# Reading a Nanobody Interface on a RelE/ParE Toxin

Target, a RelE/ParE-family toxin from the Bacteroidota/Chlorobiota group: MVKVIWTRRALNDLEEIGDYISKDSFQYARLTLSKLVDTDLLLSENPMIGRTVPELNDKSIREIIKGSYRIIYQMKNSNCVEILTVFHSSRLLNEKDF
Binder, the starting nanobody: QVKLQQSGGGLVQPGGSLRLSCAASESISIALEWGWYRQAPGNQRELVATISLLGTTYYADSVKGRFTISRDNAKNTVYLQMNNLEPGDTAVYYCNLFAKLRGERVSDYWGQGTQVTVSS

Backbone model:
């Protein structure tokens, strides 16, 4: 089992997603957040389950797509993965996200 | 088994104050939301207050300005400070935790309830 760490940026992203959805539905916000957070169980068991990010030429950075969201993570070492950011797929990935 | 242990509550006169506490028995990996709900006899359970992952709060209109939700992440505990209590606040109060606990999927956890009675 690989250790999965949520960076401060990724936690801020979860907060923003939850706040945005909660304007319309607390229940849907909770459902969406649970799906996003539960992705860390998949990464813990198989950190290579995602694909390399097509916008980037860095093989240590990978993504999992959950619904309309992209979860960007990085292989730090054989025992550790960091979730770097989570965002809606309509948003462009940029250098500041790293 | 994960338990939410509630404490506080009781009988108070109108205008009085009470503080409710609710603690999780296990370590929380990510606390997405803590909440306080209440249910008076014959009514549906209603939302009172929530506090989000990074501390954003929400309050029902009926308690705004009188109740304050807070938490202590080190103690895995949420609080509800209730001031200027009114007879209409009489209910069983339930804490709710929406979280990922160690080794588990994100789930809802509920306390057993604490009676608050405001006697006129």
């Amino acid at each position: 089992m690989v250790k999965v760490i949520w960076t401060r940026r990724a936690l801020n992203d979860l907060e923003e997603i939850g706040d945005y959805i909660s304007k319309d539905s607390f229940q849907y916000a909770r459902l969406t957040l649970s799906k996003l957070v539960d992705t860390d169980l998949l990464l813990s068991e198989n950190p290579m389950i995602g694909r390399t990010v097509p916008e980037l030429n860095d093989k240590s950075i990978r993504e999992i797509i959950k619904g309309s969201y992209r979860i960007i993570y990085q292989m730090k070492n054989s025992n550790c993965v960091e979730i770097l950011t989570v965002f809606h797929s309509s948003r462009l990935l940029n250098e500041k996200d790293f | 088994q994960v338990k939410l242990q509630q404490s506080g509550g009781g009988l108070v006169q109108p205008g009085g104050s009470l503080r409710l506490s609710c603690a999780a028995s296990e370590s929380i990996s990510i606390a997405l939301e803590w909440g306080w709900y209440r249910q008076a006899p014959g009514n549906q359970r209603e939302l009172v207050a929530t506090i989000s992952l990074l501390g954003t709060t929400y309050y029902a209109d009926s308690v705004k300005g009188r109740f304050t939700i807070s938490r202590d992440n080190a103690k895995n505990t949420v609080y509800l400070q209730m001031n200027n209590l009114e007879p209409g606040d009489t209910a069983v109060y339930y804490c709710n935790l929406f979280a990922k606990l160690r080794g588990e999927r994100v789930s809802d956890y509920w306390g057993q309830g604490t009676q608050v009675t405001v006697s006129s």

RelE/ParE toxins are the toxic halves of bacterial toxin–antitoxin pairs. Structures and changes in binding alike are computed here; nothing has been measured. Numbering runs sequentially along each chain, so the nanobody's numbers need not match standard antibody schemes.

The site on the target lies mostly on helices. It offers greasy residues (L11, L14, V37), acids (E15, D38, D40) and one prominent base, R30, with W6 on a neighboring strand. In the starting model, the binder's CDR2 sits over E15, CDR3 reaches R30 and the D38–D40 stretch, and CDR1 adds I30 on W6, L32 on V37 and E33 in a salt bridge with R30. Each trial below changes the running best, which at first is the starting design.

## CDR2 over E15, CDR3 over R30 and D38

Trial 1 pairs L54G+R105H. The binder's L54, in CDR2, rests on the target's N12 and E15 and makes a backbone hydrogen bond to E15; R105, in CDR3, lies against D38. What follows when one side chain vanishes and the other becomes a smaller ring?

Prediction: the pair is predicted to impair binding, so the running best stays. G54 keeps only a faint touch on E15, while H105 hydrogen-bonds to D38 and also reaches L41. Nearby, S52 loses its hydrogen bond to E15 and L53 its contact with L11. A likely reason is that glycine has no side chain to cover N12 and E15, though the pair cannot be separated.

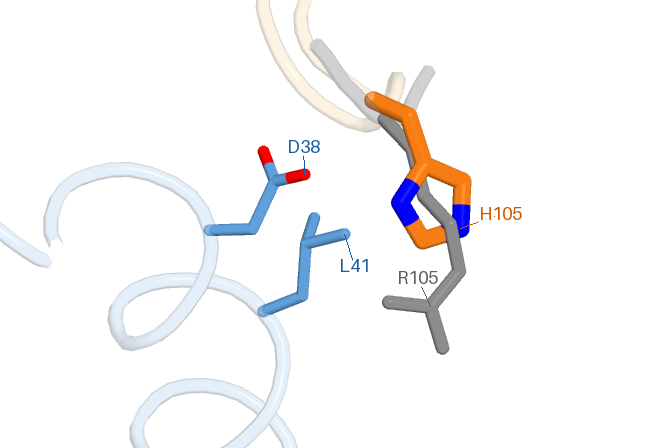
Close-up of R105H with target residues D38 and L41; the old side chain is gray, the new one orange and the target's residues blue. In every panel, a dashed line is a polar contact in that particular model; only those that persist from model to model count as bonds in the text.

Trial 2 is F98H. The binder's F98, in CDR3, lies against the target's R30. Can a more polar ring take its place?

Prediction: F98H is predicted to leave binding about the same, and the running best stays. H98 still lies against R30, and it adds hydrogen bonds to the backbone of R30 and to S34. Perhaps these polar contacts make up for the greasy surface lost.

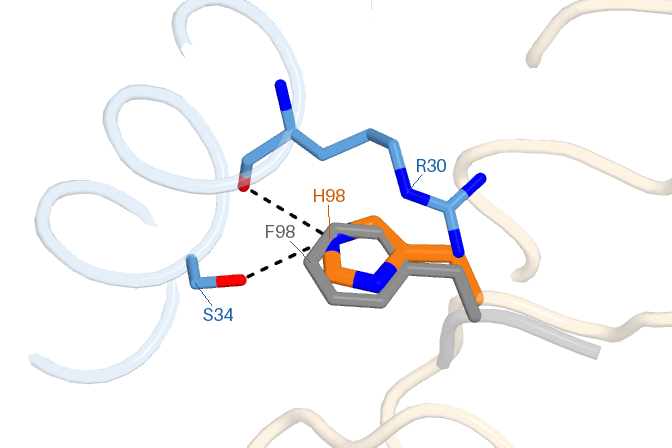
Close-up of F98H with target residues R30 and S34.

Trial 3 is F98S+D108W. F98 covers R30, and D108, also in CDR3, forms a salt bridge with that same residue. What if the ring moves, in effect, from one position to the other?

Prediction: binding is predicted to be strongly impaired; the running best is unchanged. W108 does gain contact with R30, L31 and S34, but S98 hardly reaches R30. Serine is probably too small to replace the phenylalanine's cover, although the share owed to each substitution is unknown.

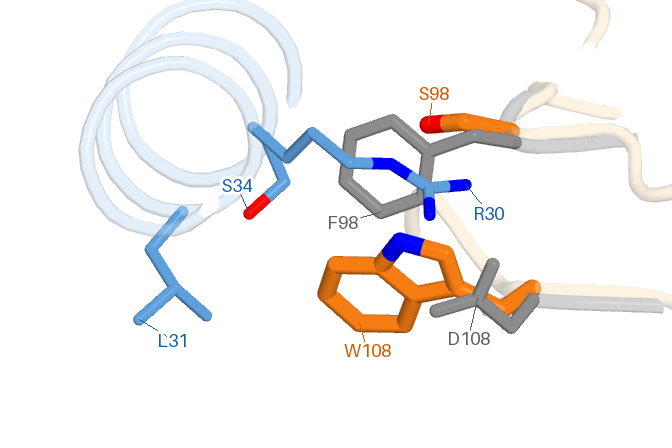
Close-up of F98S+D108W with target residues R30, L31 and S34.

Trial 4 returns to the positions of trial 1, now with L54I+R105V. L54 still touches N12 and E15 and holds E15 through its backbone; R105 lies against D38. Is a greasy side chain of similar size enough at 54?

Prediction: this pair is predicted to impair binding strongly, and it is not carried forward. V105 stays against D38. I54 keeps E15 but loses N12 and the backbone hydrogen bond. That lost bond may matter more than greasiness, which isoleucine retains, but V105 could also contribute.

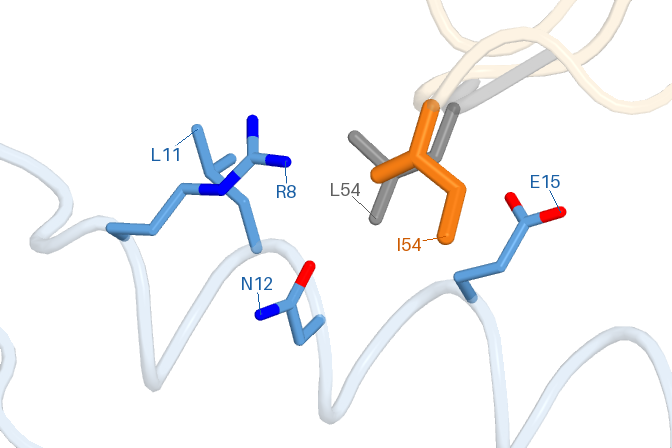
Close-up of L54I with target residues R8, L11, N12 and E15.

Trial 5 is F98Y+V106D. F98 lies on R30. V106 nestles against S34, V37 and D38, and its backbone hydrogen-bonds to D38. What does an acid do in that second spot?

Prediction: the pair is predicted to impair binding strongly, so the running best stays. The model no longer places either new side chain reliably, which leaves no contacts to interpret. An acid facing greasy V37 and negatively charged D38 is a plausible cause, but F98Y came with it.

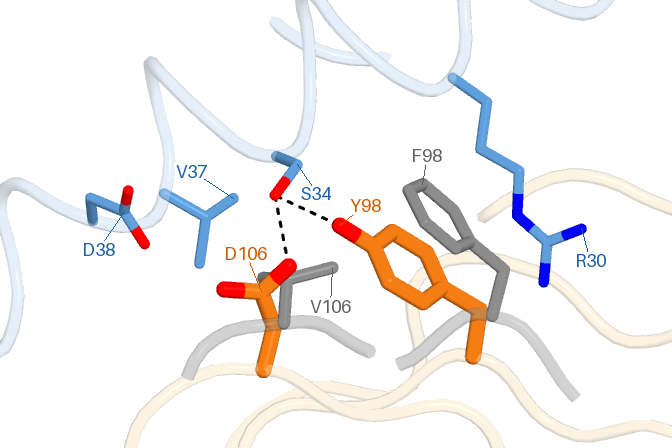
Close-up of F98Y+V106D with target residues R30, S34, V37 and D38.

## From the strand at V4 to the helix at E15 and D19

Trial 6 is S29Y+T56S. S29, in CDR1, has no lasting contact with the target; T56, in CDR2, hydrogen-bonds to E15. Does a larger residue at 29 find anything, and does position 56 miss its methyl group?

Prediction: the pair is predicted to improve binding, and both substitutions join the running best. Y29 hydrogen-bonds to the backbone of V4. S56 bonds to E15 and D19 and adds a backbone hydrogen bond to E15, while K100 picks up a salt bridge with D38. The tyrosine's size may let it reach the target where serine could not; how the gain divides between the two is not known.

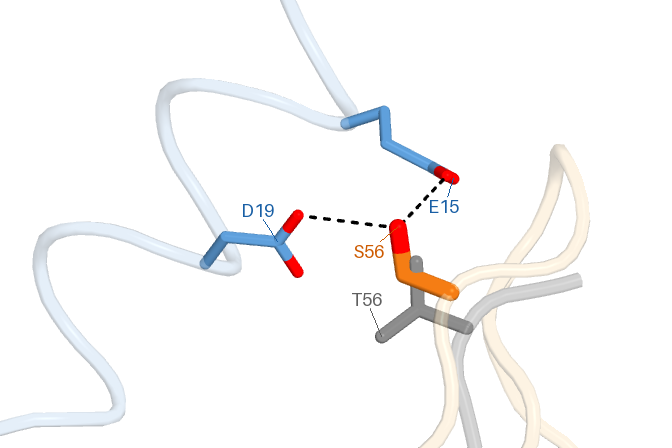
Close-up of T56S with target residues E15 and D19.

Trial 7 is L54E+F98K. L54 keeps its place on N12 and E15, with its backbone bond, and F98 its place on R30. What happens when both greasy residues become charged?

Prediction: binding is predicted to be strongly impaired, and the running best holds. E54 keeps the old contacts and gains a salt bridge with the target's R8. K98 remains against R30, and Y58 loses F26. Like charges now sit close together, K98 by R30 and E54 by E15, which probably costs more than the new salt bridge returns.

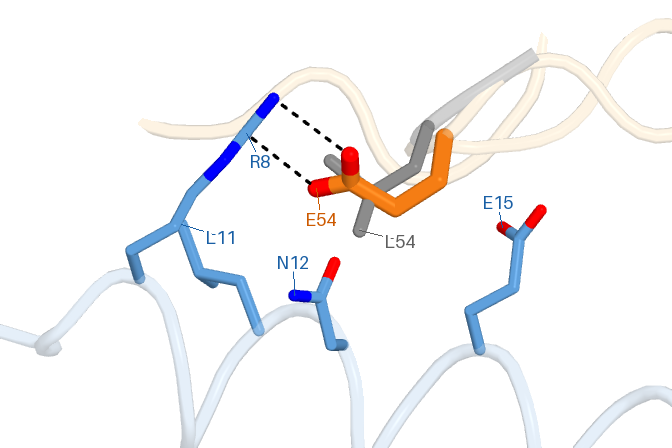
Close-up of L54E with target residues R8, L11, N12 and E15.

Trial 8 is R105Y, alone. R105 now both lies against D38 and forms a salt bridge with it. Is the charge essential?

Prediction: R105Y is predicted to leave binding about the same, and the running best stays. Y105 gives up the salt bridge but covers D38 and L41. The broad aromatic ring may offset the lost charge pairing.

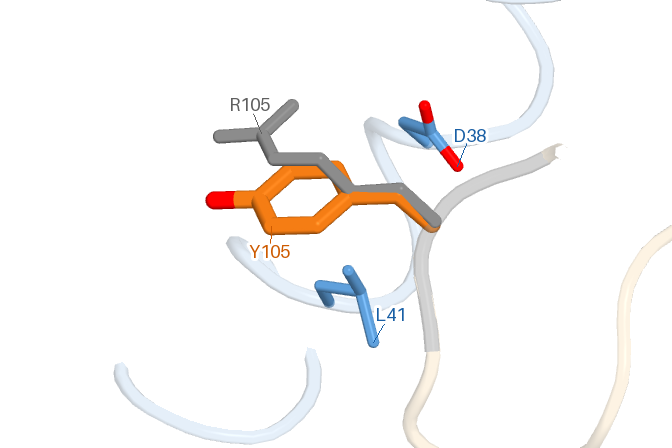
Close-up of R105Y with target residues D38 and L41.

Trial 9 is L54P, also alone. L54 still touches N12 and E15 and bonds to E15 through its backbone. Can a rigid residue sit here?

Prediction: L54P is predicted to impair binding strongly, so it is dropped. P54 touches E15 only, its backbone bond is gone, and S56 loses a hydrogen bond to E15. New contacts from I30 to L11 and from L53 to E15 do not appear to compensate. Here the loss belongs to position 54 itself, probably because proline's smaller side chain covers less and the polar link to E15 is missing.

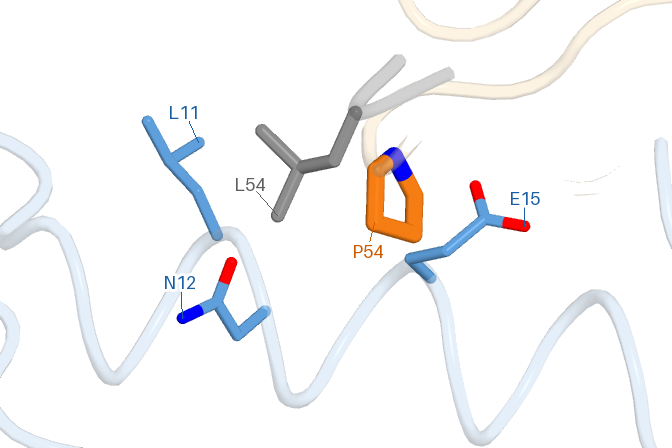
Close-up of L54P with target residues L11, N12 and E15.

Trial 10 is A31P+S52R. A31, in CDR1, makes no lasting contact; S52, in CDR2, hydrogen-bonds to E15. What can a long, positively charged side chain do at 52?

Prediction: the pair is predicted to improve binding, and the running best now includes both. R52 lies over E15 and G18, forms a salt bridge with D19, and hydrogen-bonds to S22 and to the backbone of G18. P31 still touches nothing steadily, while F98 gains L33. Arginine's length and charge suit this acidic stretch, though a contribution from A31P cannot be excluded.

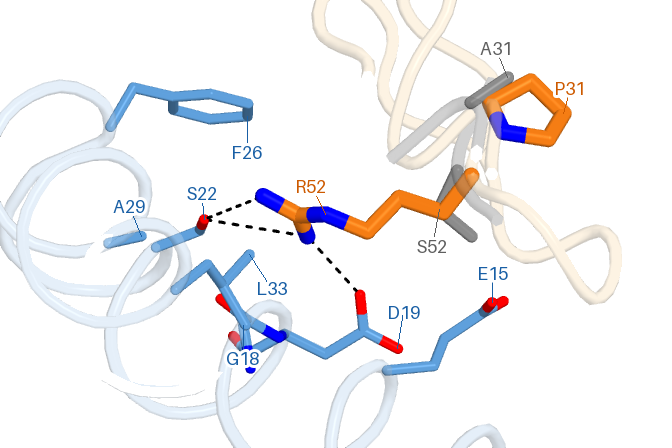
Close-up of A31P+S52R with target residues E15, G18, D19, S22, F26, A29 and L33.

## The greasy middle and its borders

Trial 11 is V106I. V106 touches S34, V37 and D38, with its backbone bonded to D38. Is there room for one more carbon?

Prediction: V106I is predicted to make little difference, and the running best stays. I106 keeps S34, V37 and the backbone bond but loses its side-chain contact with D38. The two residues are similarly greasy, which may be why little changes.

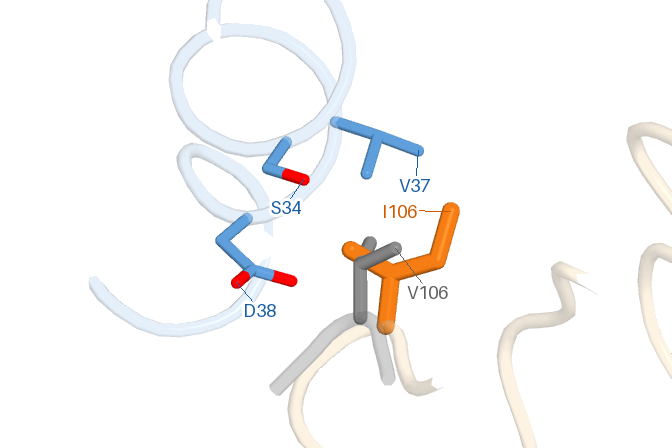
Close-up of V106I with target residues S34, V37 and D38.

Trial 12 is R52L+F98L. R52 holds E15, G18, D19 and S22 as described above; F98 covers R30 and L33. Would plain greasy side chains serve as well?

Prediction: the pair is predicted to impair binding, and the running best is kept. L52 still touches E15, G18 and D19, but without the salt bridge or hydrogen bonds. L98 keeps R30 and loses L33, and K100 loses its packing on D40. Leucine cannot pair with D19's charge, a likely part of the loss, with F98L possibly adding to it.

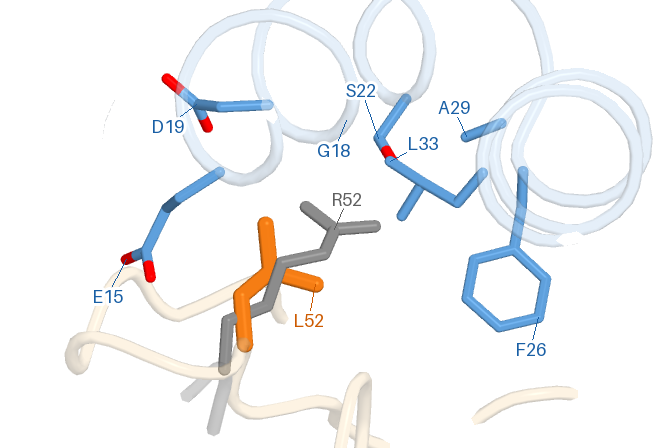
Close-up of R52L with target residues E15, G18, D19, S22, F26, A29 and L33.

Trial 13 is L32Y+T50S. L32, in CDR1, rests on V37, and T50, at the edge of CDR2, on F26. What if one grows and the other shrinks?

Prediction: the pair is predicted to impair binding strongly; nothing is carried forward. Y32 touches L14 as well as V37, whereas S50 almost loses F26. I30 gains L11 and R105 gains L41, but V106 loses D38. Serine's smaller surface may weaken the cover on F26, yet the contacts do not explain so large a drop.

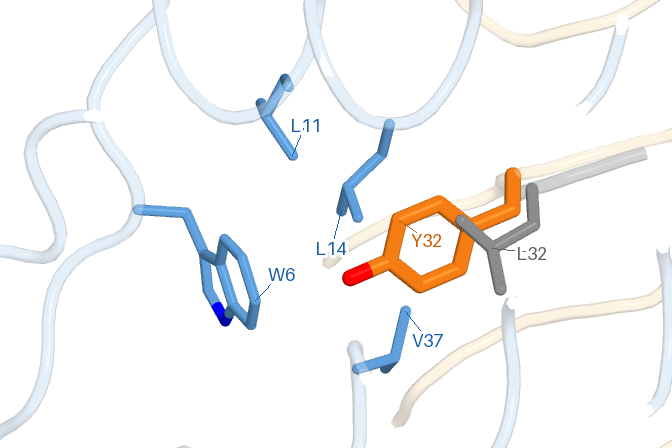
Close-up of L32Y with target residues W6, L11, L14 and V37.

Trial 14 is L54Y+G55V. L54 has its familiar contacts, and its neighbor G55 also makes a backbone hydrogen bond to E15. Can both grow without breaking those links?

Prediction: binding is predicted to stay about the same, as does the running best. Y54 spreads over R8, L11, N12 and E15, and both backbone bonds survive. The larger ring gains contact, but apparently to no net benefit.

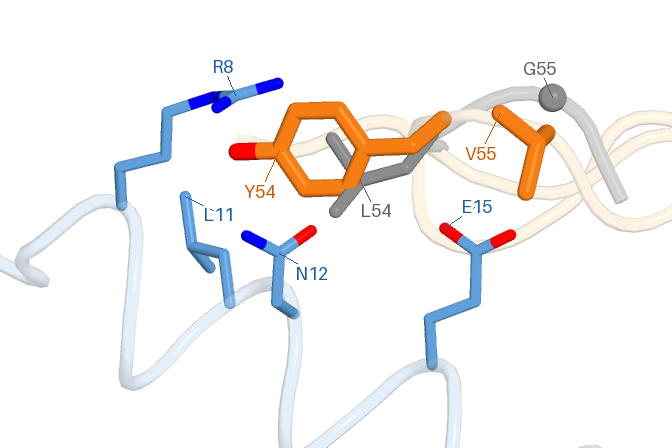
Close-up of L54Y+G55V with target residues R8, L11, N12 and E15.

## The acidic edge at D38 and D40

Trial 15 is K100M. K100, in CDR3, lies against V37 and D40 and forms salt bridges with D38 and D40. What remains if the charge goes?

Prediction: K100M is predicted to improve binding, and it enters the running best. M100 keeps V37 and D40 without any salt bridge. Y29 now packs against D40 and hydrogen-bonds to it, while V106 loses its packing on D38. Uncharged methionine may suit greasy V37 better, with Y29 meeting D40's polar needs.

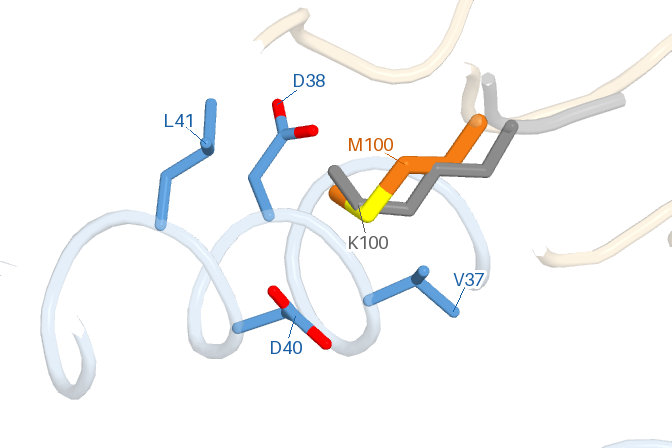
Close-up of K100M with target residues V37, D38, D40 and L41.

Trial 16 is G103D. G103, in CDR3, only grazes L41. Does an acid matter here?

Prediction: G103D is predicted to leave binding about the same, so the running best stays. D103 also only grazes L41. With so little contact before or after, a small effect is unsurprising.

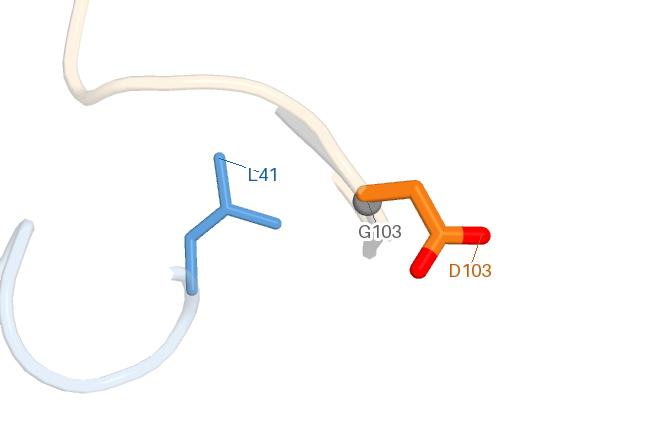
Close-up of G103D with target residue L41.

Trial 17 is R105L+D108Y. R105 covers D38 and L41 and has a salt bridge with D38; D108 has one with R30. Can both charges go at once?

Prediction: the pair is predicted to bring no clear change, and the running best stands. L105 still covers D38 and L41, while Y108 has only a slight touch on R30. Retained greasy cover at 105, and E33's remaining salt bridge with R30, may cushion the loss.

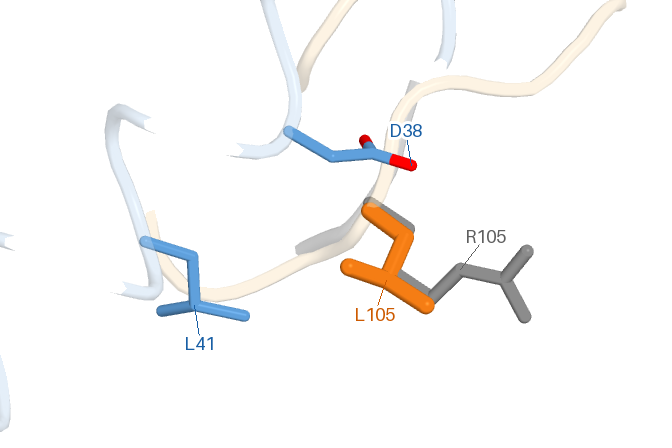
Close-up of R105L with target residues D38 and L41.

## What this target wants from a binder

The overall best is the design from trial 15, carrying S29Y, A31P, S52R, T56S and K100M. It is predicted to bind far better than the start.

Final design: QVKLQQSGGGLVQPGGSLRLSCAASESIYIPLEWGWYRQAPGNQRELVATIRLLGSTYYADSVKGRFTISRDNAKNTVYLQMNNLEPGDTAVYYCNLFAMLRGERVSDYWGQGTQVTVSS

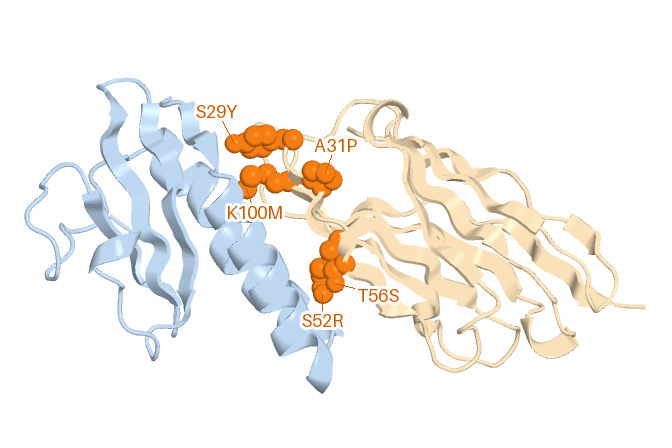
The whole final complex, with the target pale blue, the binder pale orange and the side chains that differ from the start as orange spheres.

The predictions favor a CDR2 that holds the E15–D19 stretch. Position 52 wants a long, positive side chain, and 56 a small hydroxyl; both gains came in pairs, so some doubt remains. Position 54 wants a side chain that covers N12 and E15 while its backbone stays bonded to E15. Leucine does this, tyrosine appears acceptable, and proline is the clearest thing to avoid.

In CDR3, position 100 favors uncharged, flexible methionine over lysine, even beside two acids. Position 98 accepts phenylalanine or histidine against R30; serine, lysine, tyrosine and leucine appear only in losing pairs. Position 106 suits valine or isoleucine, and an acid there looks risky. Position 105 tolerates tyrosine, so its salt bridge seems dispensable.

In CDR1, tyrosine at 29 can reach V4 and D40, while L32 on V37 is best left alone along with T50. I30 on W6 and E33 with R30 were never varied, so only their contacts speak for them. The broader lesson is to judge a charge by what it replaces: R52 accompanies a predicted gain, while K100 is predicted to do better without one.